User: How does this 80-residue minibinder sit on its target, N-alpha-acetyltransferase 38, the NatC auxiliary subunit?

Target: MRIKMTDGRILIGAFVCTDKDRNIILGSCDEYVNSPDSDEKEEPRVLGLAMVPGHHIVSIEIDDPET

Starting design: SNEEVARLIAALERMISSMKDLKKETDDKDAVDEIIKELEEILKEVKKSGDVSVAKSPAFRRLLLRMASLNRKYFKKLFQ

The predicted pose of the binder on its target:
Amino acid sequence: MRIKMTDGRILIGAFVCTDKDRNIILGSCDEYVNSPDSDEKEEPRVLGLAMVPGHHIVSIEIDDPET
Amino acid sequence: SNEEVARLIAALERMISSMKDLKKETDDKDAVDEIIKELEEILKEVKKSGDVSVAKSPAFRRLLLRMASLNRKYFKKLFQ
Repeated sequence: MRIKMTDGRILIGAFVCTDKDRNIILGSCDEYVNSPDSDEKEEPRVLGLAMVPGHHIVSIEIDDPET
Repeated sequence: SNEEVARLIAALERMISSMKDLKKETDDKDAVDEIIKELEEILKEVKKSGDVSVAKSPAFRRLLLRMASLNRKYFKKLFQ
């Protein structure tokens, strides 16, 4: 799962759970300040378990083809 | 470190709160209750021992996968 945030950060991790306020918890979460699509060899900040506030979410991309 | 323990405790408490919200929205209430009980037990153990190694265990990873499976329909409902 890939989440773009309102401040431009990109979070990549495994979906764990959500709630009625659209907050999302990611497992094994990595944080990128710049797009991970850039050819820059950016090392992400390793967050592990991360809570993503719903009001900070711009977009969500899911790699699961059957969802 | 004490910071790692505090972060894990906060994350576990948030997961429990999230699963309680899910319980109100799903038909799978018994499965959600089982996970809440497992999370609460882990939370008690972490608070007592101060040991964060449980968060890296295969059993904890399997618990997160079960949570994801139960939350998949709810995620689709909320984020459509």

Expert: Every structure and binding outcome here is computed, not measured. The binder uses helices 1 and 4. On helix 1, Ala11 and Met15 meet target Leu49, and Arg14 forms a salt bridge with target Asp19. Helix 4 runs along the target strand from Phe15 to Asp19, with a backbone hydrogen bond between binder Ala68 and target Val16. Further along, binder Phe75 and Phe79 cover a hydrophobic patch around target Ile60.

User: What does A11G/D21Q/F79M do?

Expert: It gives a large predicted loss, with no reliable pose. Glycine removes the methyl group touching target Leu49 and may loosen helix 1, while methionine replaces the ring lying against target Arg22, Ile24 and Ile60. Either could outweigh removing the binder's negative charge near target Asp19.

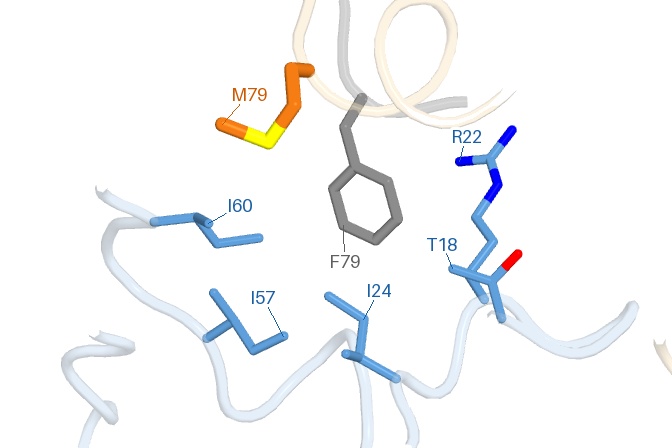
F79M is shown near target Arg22, Ile24 and Ile60, with the old side chain gray, the new one orange and target residues blue. These views use one predicted model apiece and draw its polar contacts as dashes; some don't hold up in repeat predictions, and the text doesn't count them.

User: How about R14I/N71Q/F79I?

Expert: This variant ranks lower than the start. Binder Ile14 cannot keep the salt bridge to target Asp19, Gln71 loses the hydrogen bond to the backbone of target Thr18, and Ile79 trades target Arg22 and Ile24 for Ile62. Binder Ala11 and Phe60 also leave target Leu49, so the cost may be spread widely.

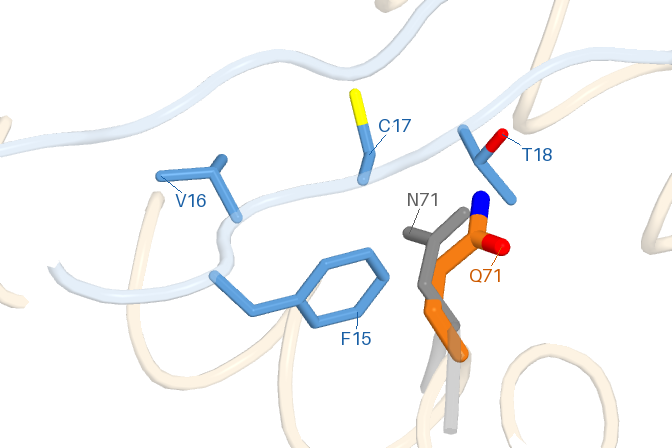
N71Q is shown beside target Phe15, Cys17 and Thr18.

User: And N71L/L78Y/F79H?

Expert: It is predicted to bind far more weakly, and its placement is uncertain. Leucine cannot reproduce the hydrogen bond from binder Asn71 to target Thr18, and histidine is more polar than the phenylalanine covering target Ile24 and Ile60. Both are plausible costs.

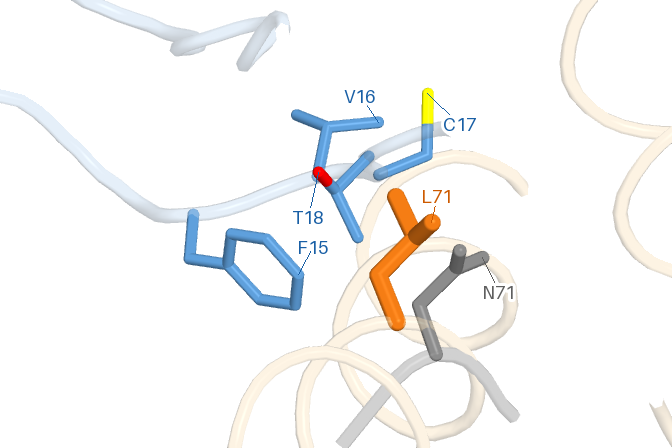
N71L is overlaid on the earlier pose, near target Phe15, Cys17 and Thr18.

User: What happens with A68D/F75L/K76V?

Expert: It underperforms badly in silico, leaving the start as the incumbent, the best design so far. No dependable pose emerges. Binder Ala68 sits close against target Phe15 and Val16, where aspartate would probably bury a charge, though the effects of the other mutations cannot be separated out.

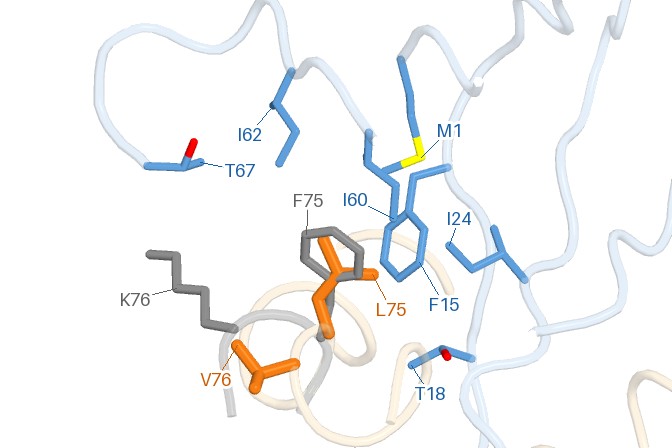
F75L/K76V is overlaid on the earlier pose, near target Met1, Phe15, Ile60 and Ile62.

User: What about L65R/N71S/F75L?

Expert: That is a predicted gain, and it becomes the incumbent. Binder Leu75 keeps the contacts with target Met1, Phe15, Ile60 and Ile62 and adds Thr18, suggesting that leucine fits this hydrophobic patch well. Binder Ser71 still touches target Phe15 but gives up the hydrogen bond to Thr18, and binder Arg65 makes no lasting contact. No single mutation can take the credit, but F75L now looks an unlikely cause of the previous loss.

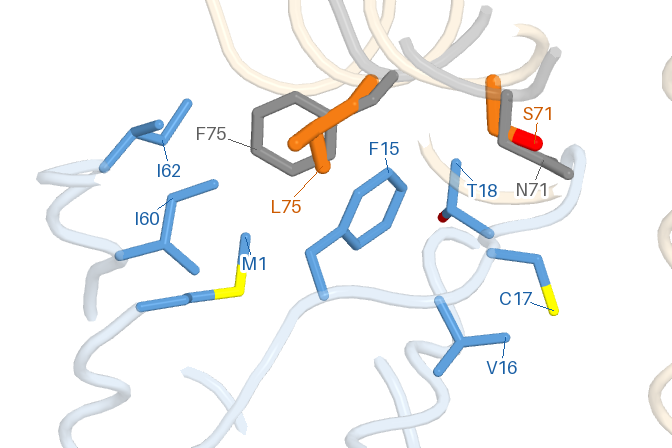
F75L and N71S are shown with target Met1, Phe15, Thr18, Ile60 and Ile62.

User: How does M67Y/A68Y/L75V compare?

Expert: It ranks far below the new incumbent and cannot be placed reliably. The tyrosines may crowd the target strand from Phe15 to Cys17, where binder Met67 and Ala68 rest, while valine has less reach than leucine into the neighbouring patch.

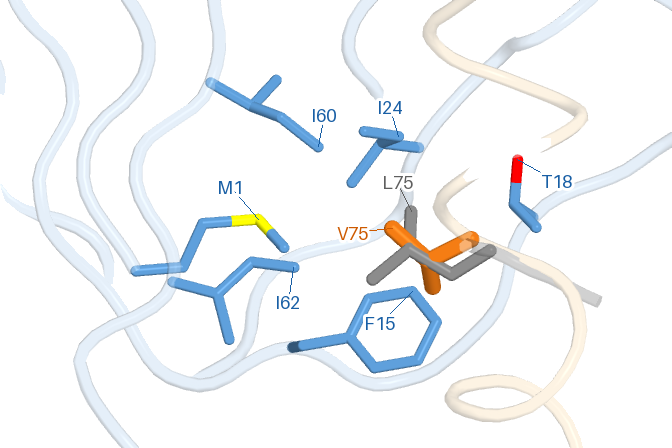
L75V is superimposed on the earlier pose, among target Met1, Phe15, Ile60 and Ile62.

User: What does M19L/S69D/L75Y do?

Expert: The modelled interaction gets much weaker. Binder Tyr75 retains only target Thr18 from leucine's partners, and binder Leu78 and Phe79 both lose target Arg22. Neither Leu19 nor Asp69 on the binder makes steady contact. Since phenylalanine fits at 75 in the start, tyrosine's hydroxyl may be the difficulty.

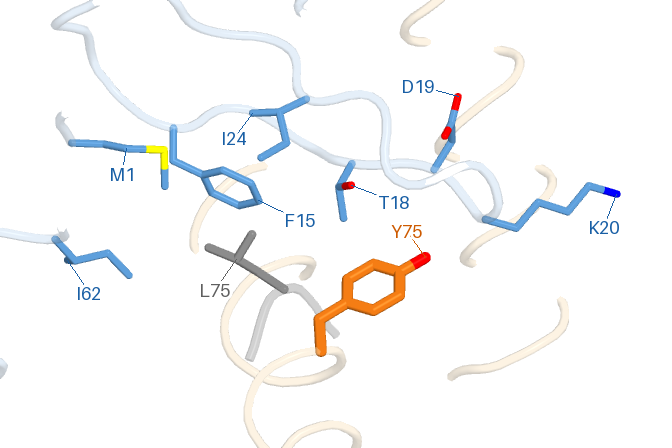
L75Y is shown with target Phe15, Thr18 and Ile62.

User: And L8W/A11S/F79E?

Expert: The predicted loss is large, and no clear pose emerges. Glutamate puts a charge where binder Phe79 covers target Ile24, Ile57 and Ile60, a likely penalty even with target Arg22 nearby. The helix 1 mutations also bring bulk and polarity near target Leu49.

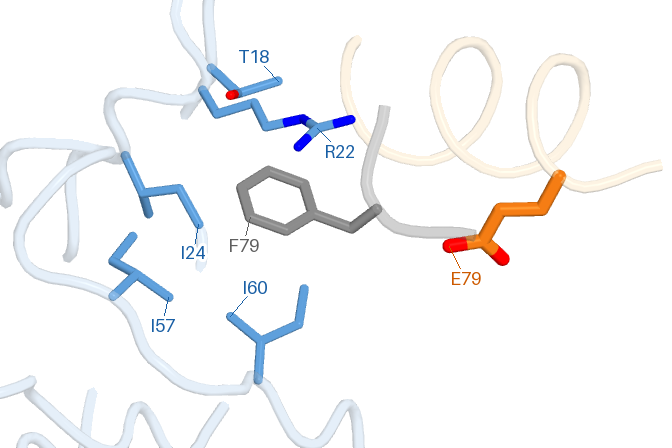
F79E is laid onto the earlier pose, beside target Arg22, Ile24, Ile57 and Ile60.

User: How does M15Y/Y74F/L75N fare?

Expert: It ranks far lower, without a trustworthy pose. Asparagine probably suits the greasy surroundings of binder position 75 poorly, and a rigid tyrosine may not settle against target Ile25 and Leu49 as the binder's flexible Met15 does.

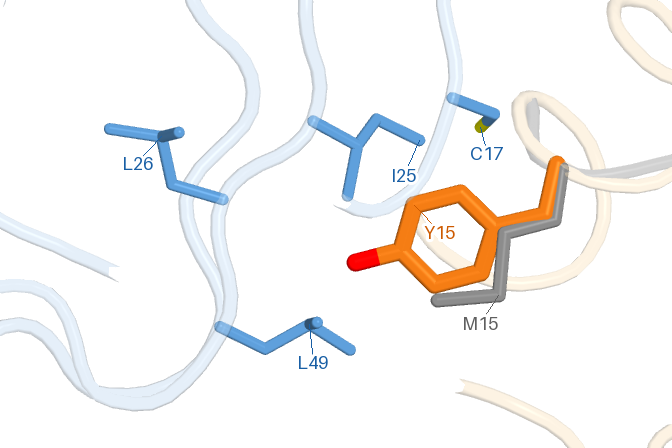
M15Y is overlaid on the earlier pose, near target Ile25 and Leu49.

User: What about A68F/F79L?

Expert: Predicted binding is much weaker, and the pose is unresolved. A ring at binder position 68 could push the helix away from its backbone hydrogen bond with target Val16. Binder Leu79 stays hydrophobic but offers the target's isoleucines less surface.

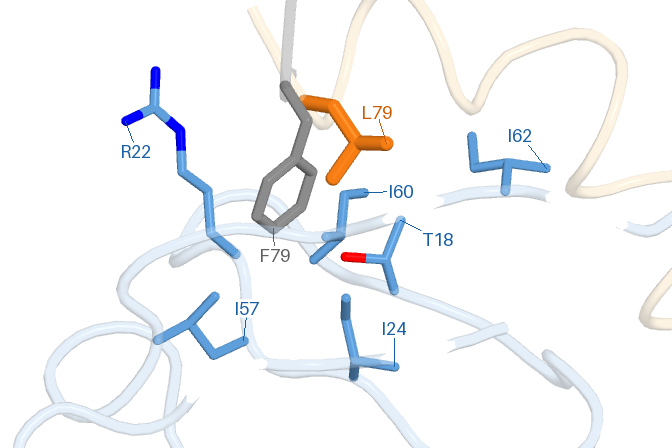
F79L is superimposed on the earlier pose, near target Ile24, Ile57 and Ile60.

User: What comes of S18A/A55K/S69R?

Expert: It outperforms the incumbent in silico, and all three mutations carry forward. Binder Ala18 keeps serine's contact with target Cys17 and adds Asp19. Nearby, binder Met19 now rests on target Cys17, and binder Asp21 hydrogen-bonds to the backbone of target Lys20. Alanine favors helices and may help this stretch settle. Binder Lys55 and Arg69 have no steady target partners, though indirect contributions are possible.

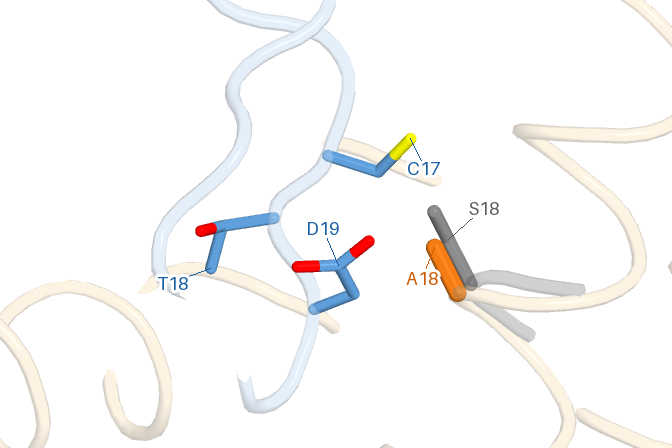
S18A is shown beside target Cys17, Thr18 and Asp19.

User: And S71M/L75Q?

Expert: This variant brings a large predicted loss. Binder Met71 touches target Phe15 and Cys17, as serine does in the incumbent, but Gln75 merely grazes target Phe15 and leaves the rest of leucine's patch. Binder Ala18 and Met19 also lose target Cys17. A polar side chain at 75 seems the likelier cause.

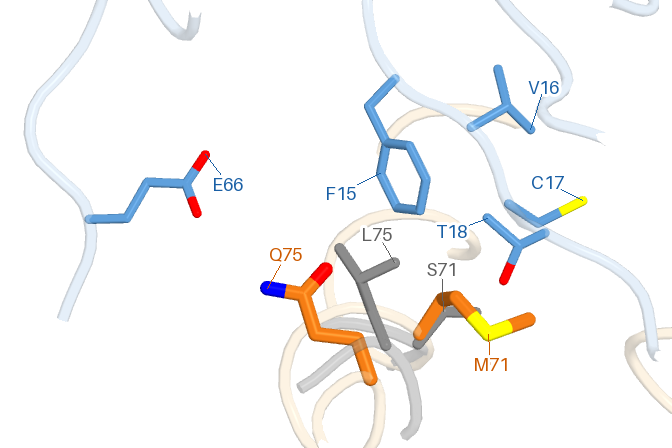
S71M/L75Q is shown near target Phe15 and Cys17, with the old binder laid onto the new pose.

User: What does A18L/S71K/L75K do?

Expert: It underperforms heavily in silico and has no dependable placement. Binder Lys75 would bring charge to the hydrophobic surface around target Phe15 and Ile62, while the larger side chains at 18 and 71 may crowd target Cys17.

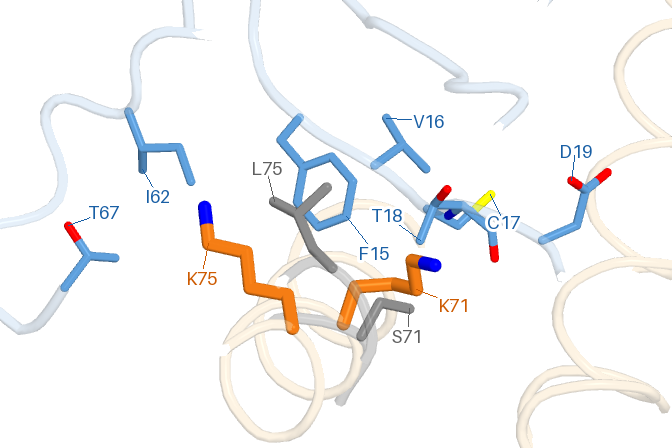
S71K and L75K are overlaid on the earlier pose, near target Phe15, Cys17 and Ile62.

User: How about A68L/Y74L/L78W?

Expert: The modelled interaction becomes far weaker, with the pose uncertain. This again fits a shortage of room at binder position 68, although that position never changes alone. Removing the binder's Tyr74 ring from target Thr18 and Asp19, or adding tryptophan near target Arg22, may also matter.

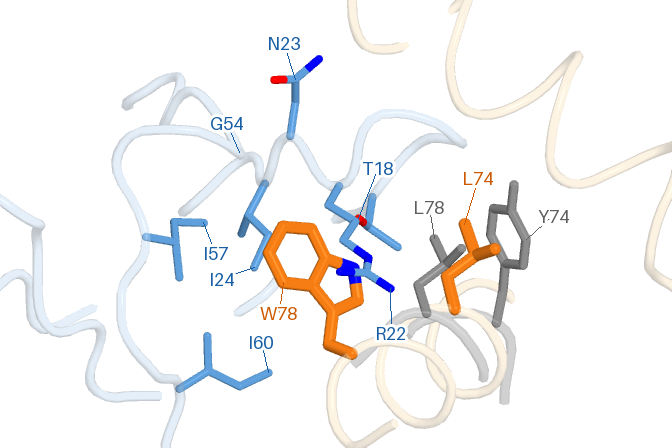
Y74L and L78W are laid onto the earlier pose, near target Thr18, Arg22 and Ile24.

User: What happens with A11I/R14T?

Expert: It is predicted to bind more tightly and becomes the incumbent. Where binder Ala11 touches target Leu49 and Met51, Ile11 reaches Ile25, Leu49 and Ala50. Binder Thr14 keeps target Ile25 but gives up Met51, and binder Arg7 gains a hydrogen bond to the backbone of target Leu49. The starting salt bridge from binder Arg14 is already absent before this change. A larger hydrophobic residue with a shorter neighbour may simply fit this surface better.

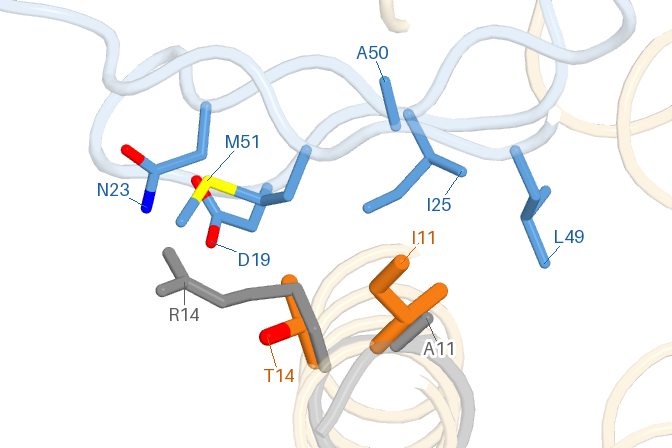
A11I/R14T is shown with target Ile25, Leu49, Ala50 and Met51.

User: And A18T/M67F/Y74H?

Expert: It ranks much lower, and no convincing pose appears. Binder Ala18 and Met67 both lie against target Cys17, where a branched threonine and a rigid ring may fit poorly. Histidine also shrinks the ring facing target Thr18 and Asp19.

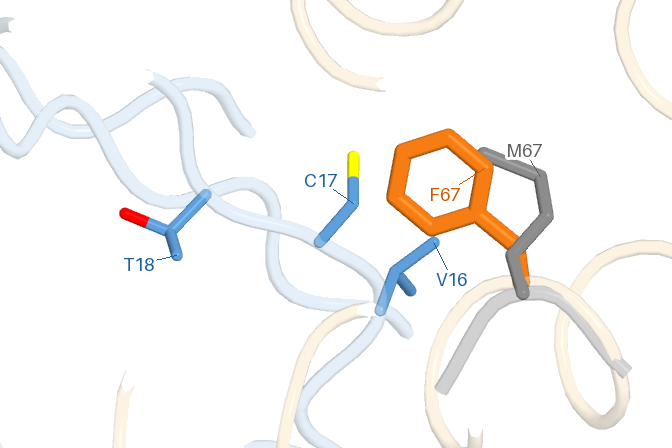
M67F is overlaid on the earlier pose, beside target Val16 and Cys17.

User: How does L78I/F79Y fare?

Expert: The result is a predicted loss, which the contacts do not explain. Binder Ile78 keeps the backbone hydrogen bond to target Arg22 and adds packing there. Binder Tyr79 retains phenylalanine's partners and adds a hydrogen bond to that arginine's backbone. Extra contacts do not guarantee a higher rank.

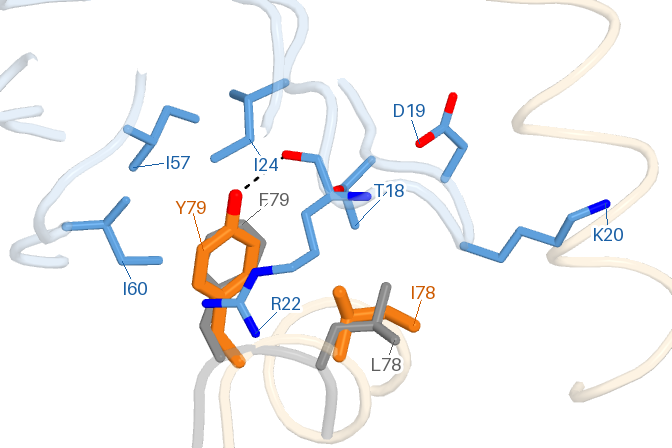
L78I/F79Y is shown with target Arg22, Ile24, Ile57 and Ile60.

User: What about D21W/F60E/R72Y?

Expert: It is predicted to bind much more weakly. Binder Trp21 removes the like-charge pairing with target Asp19 but loses the hydrogen bond to target Lys20. Binder Glu60 gives up phenylalanine's contact with target Leu49, and Tyr72 exchanges a salt bridge with target Asp64 for packing on target Phe15 and Ile62. Binder Tyr74 also leaves target Thr18 and Asp19. The new contacts apparently fail to compensate.

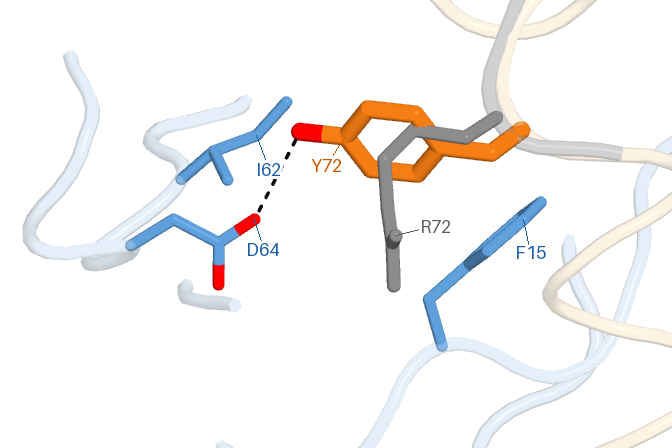
R72Y is shown with target Phe15, Ile62 and Asp64.

User: And I11F/R72Y/L78A?

Expert: It ranks far below the incumbent. Binder Phe11 trades target Ile25 for Met51, and Tyr72 again forfeits the salt bridge, here touching target Ile62 and Pro65. Binder Ala78 keeps the backbone hydrogen bond, but helix 1 loses packing on target Cys17 and its hydrogen bond to target Lys20. The ring at 11 may be displacing that helix.

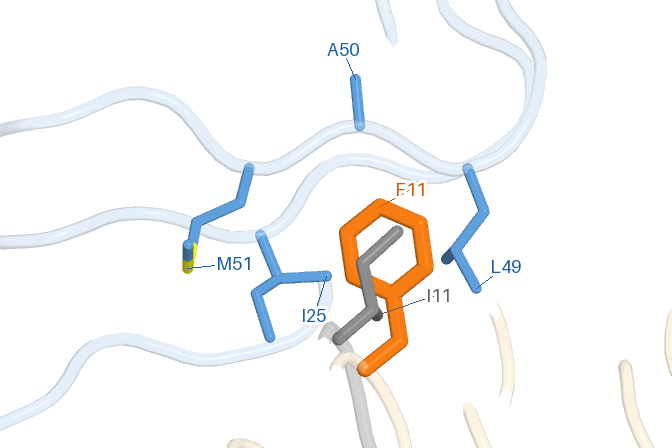
I11F is shown with target Ile25, Leu49, Ala50 and Met51.

User: Which design ranks highest overall?

Expert: The one carrying A11I/R14T/S18A/A55K/L65R/S69R/N71S/F75L. It ranks far higher than the start, and its interface is predicted with confidence.

Final design: SNEEVARLIAILETMISAMKDLKKETDDKDAVDEIIKELEEILKEVKKSGDVSVKKSPAFRRLLRRMARLSRKYLKKLFQ

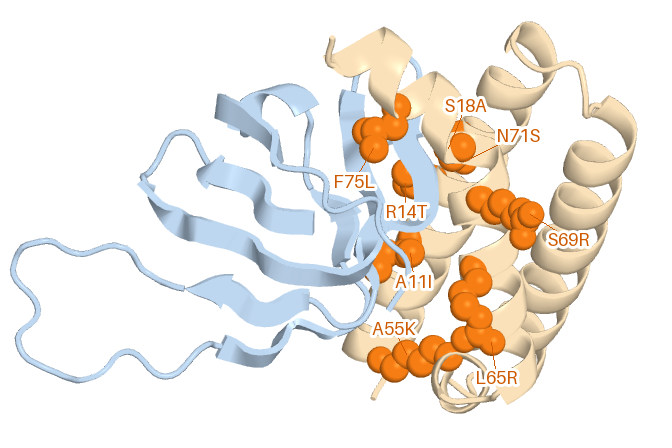
The whole complex is shown with the target pale blue, the binder pale orange and side chains that differ from the start as orange spheres.

User: What does this target want from a binder?

Expert: The predictions favor hydrophobic side chains of well-matched size on both helices. On helix 4, that means Leu75 against target Met1, Phe15, Ile60 and Ile62, and Phe79 against target Arg22, Ile24, Ile57 and Ile60. On helix 1, it means Ile11 and Met15 against target Ile25 and Leu49, with a short Thr14 alongside.

Along the target strand from Phe15 to Asp19, they favor small binder residues, Ala18, Ala68 and Ser71, flanked by Met67 and Tyr74. Polar links complete the interface: binder Arg7 to the backbone of target Leu47 and Leu49, binder Asp21 to the backbone of target Lys20, and binder Arg72 to target Asp64.

They disfavor enlarging binder position 68, putting polar or charged groups at 75, replacing Phe79, and exchanging Arg72 for tyrosine. Because every variant combines mutations, these preferences are inferred from recurring patterns, and the support is strongest at 68, 75 and 79.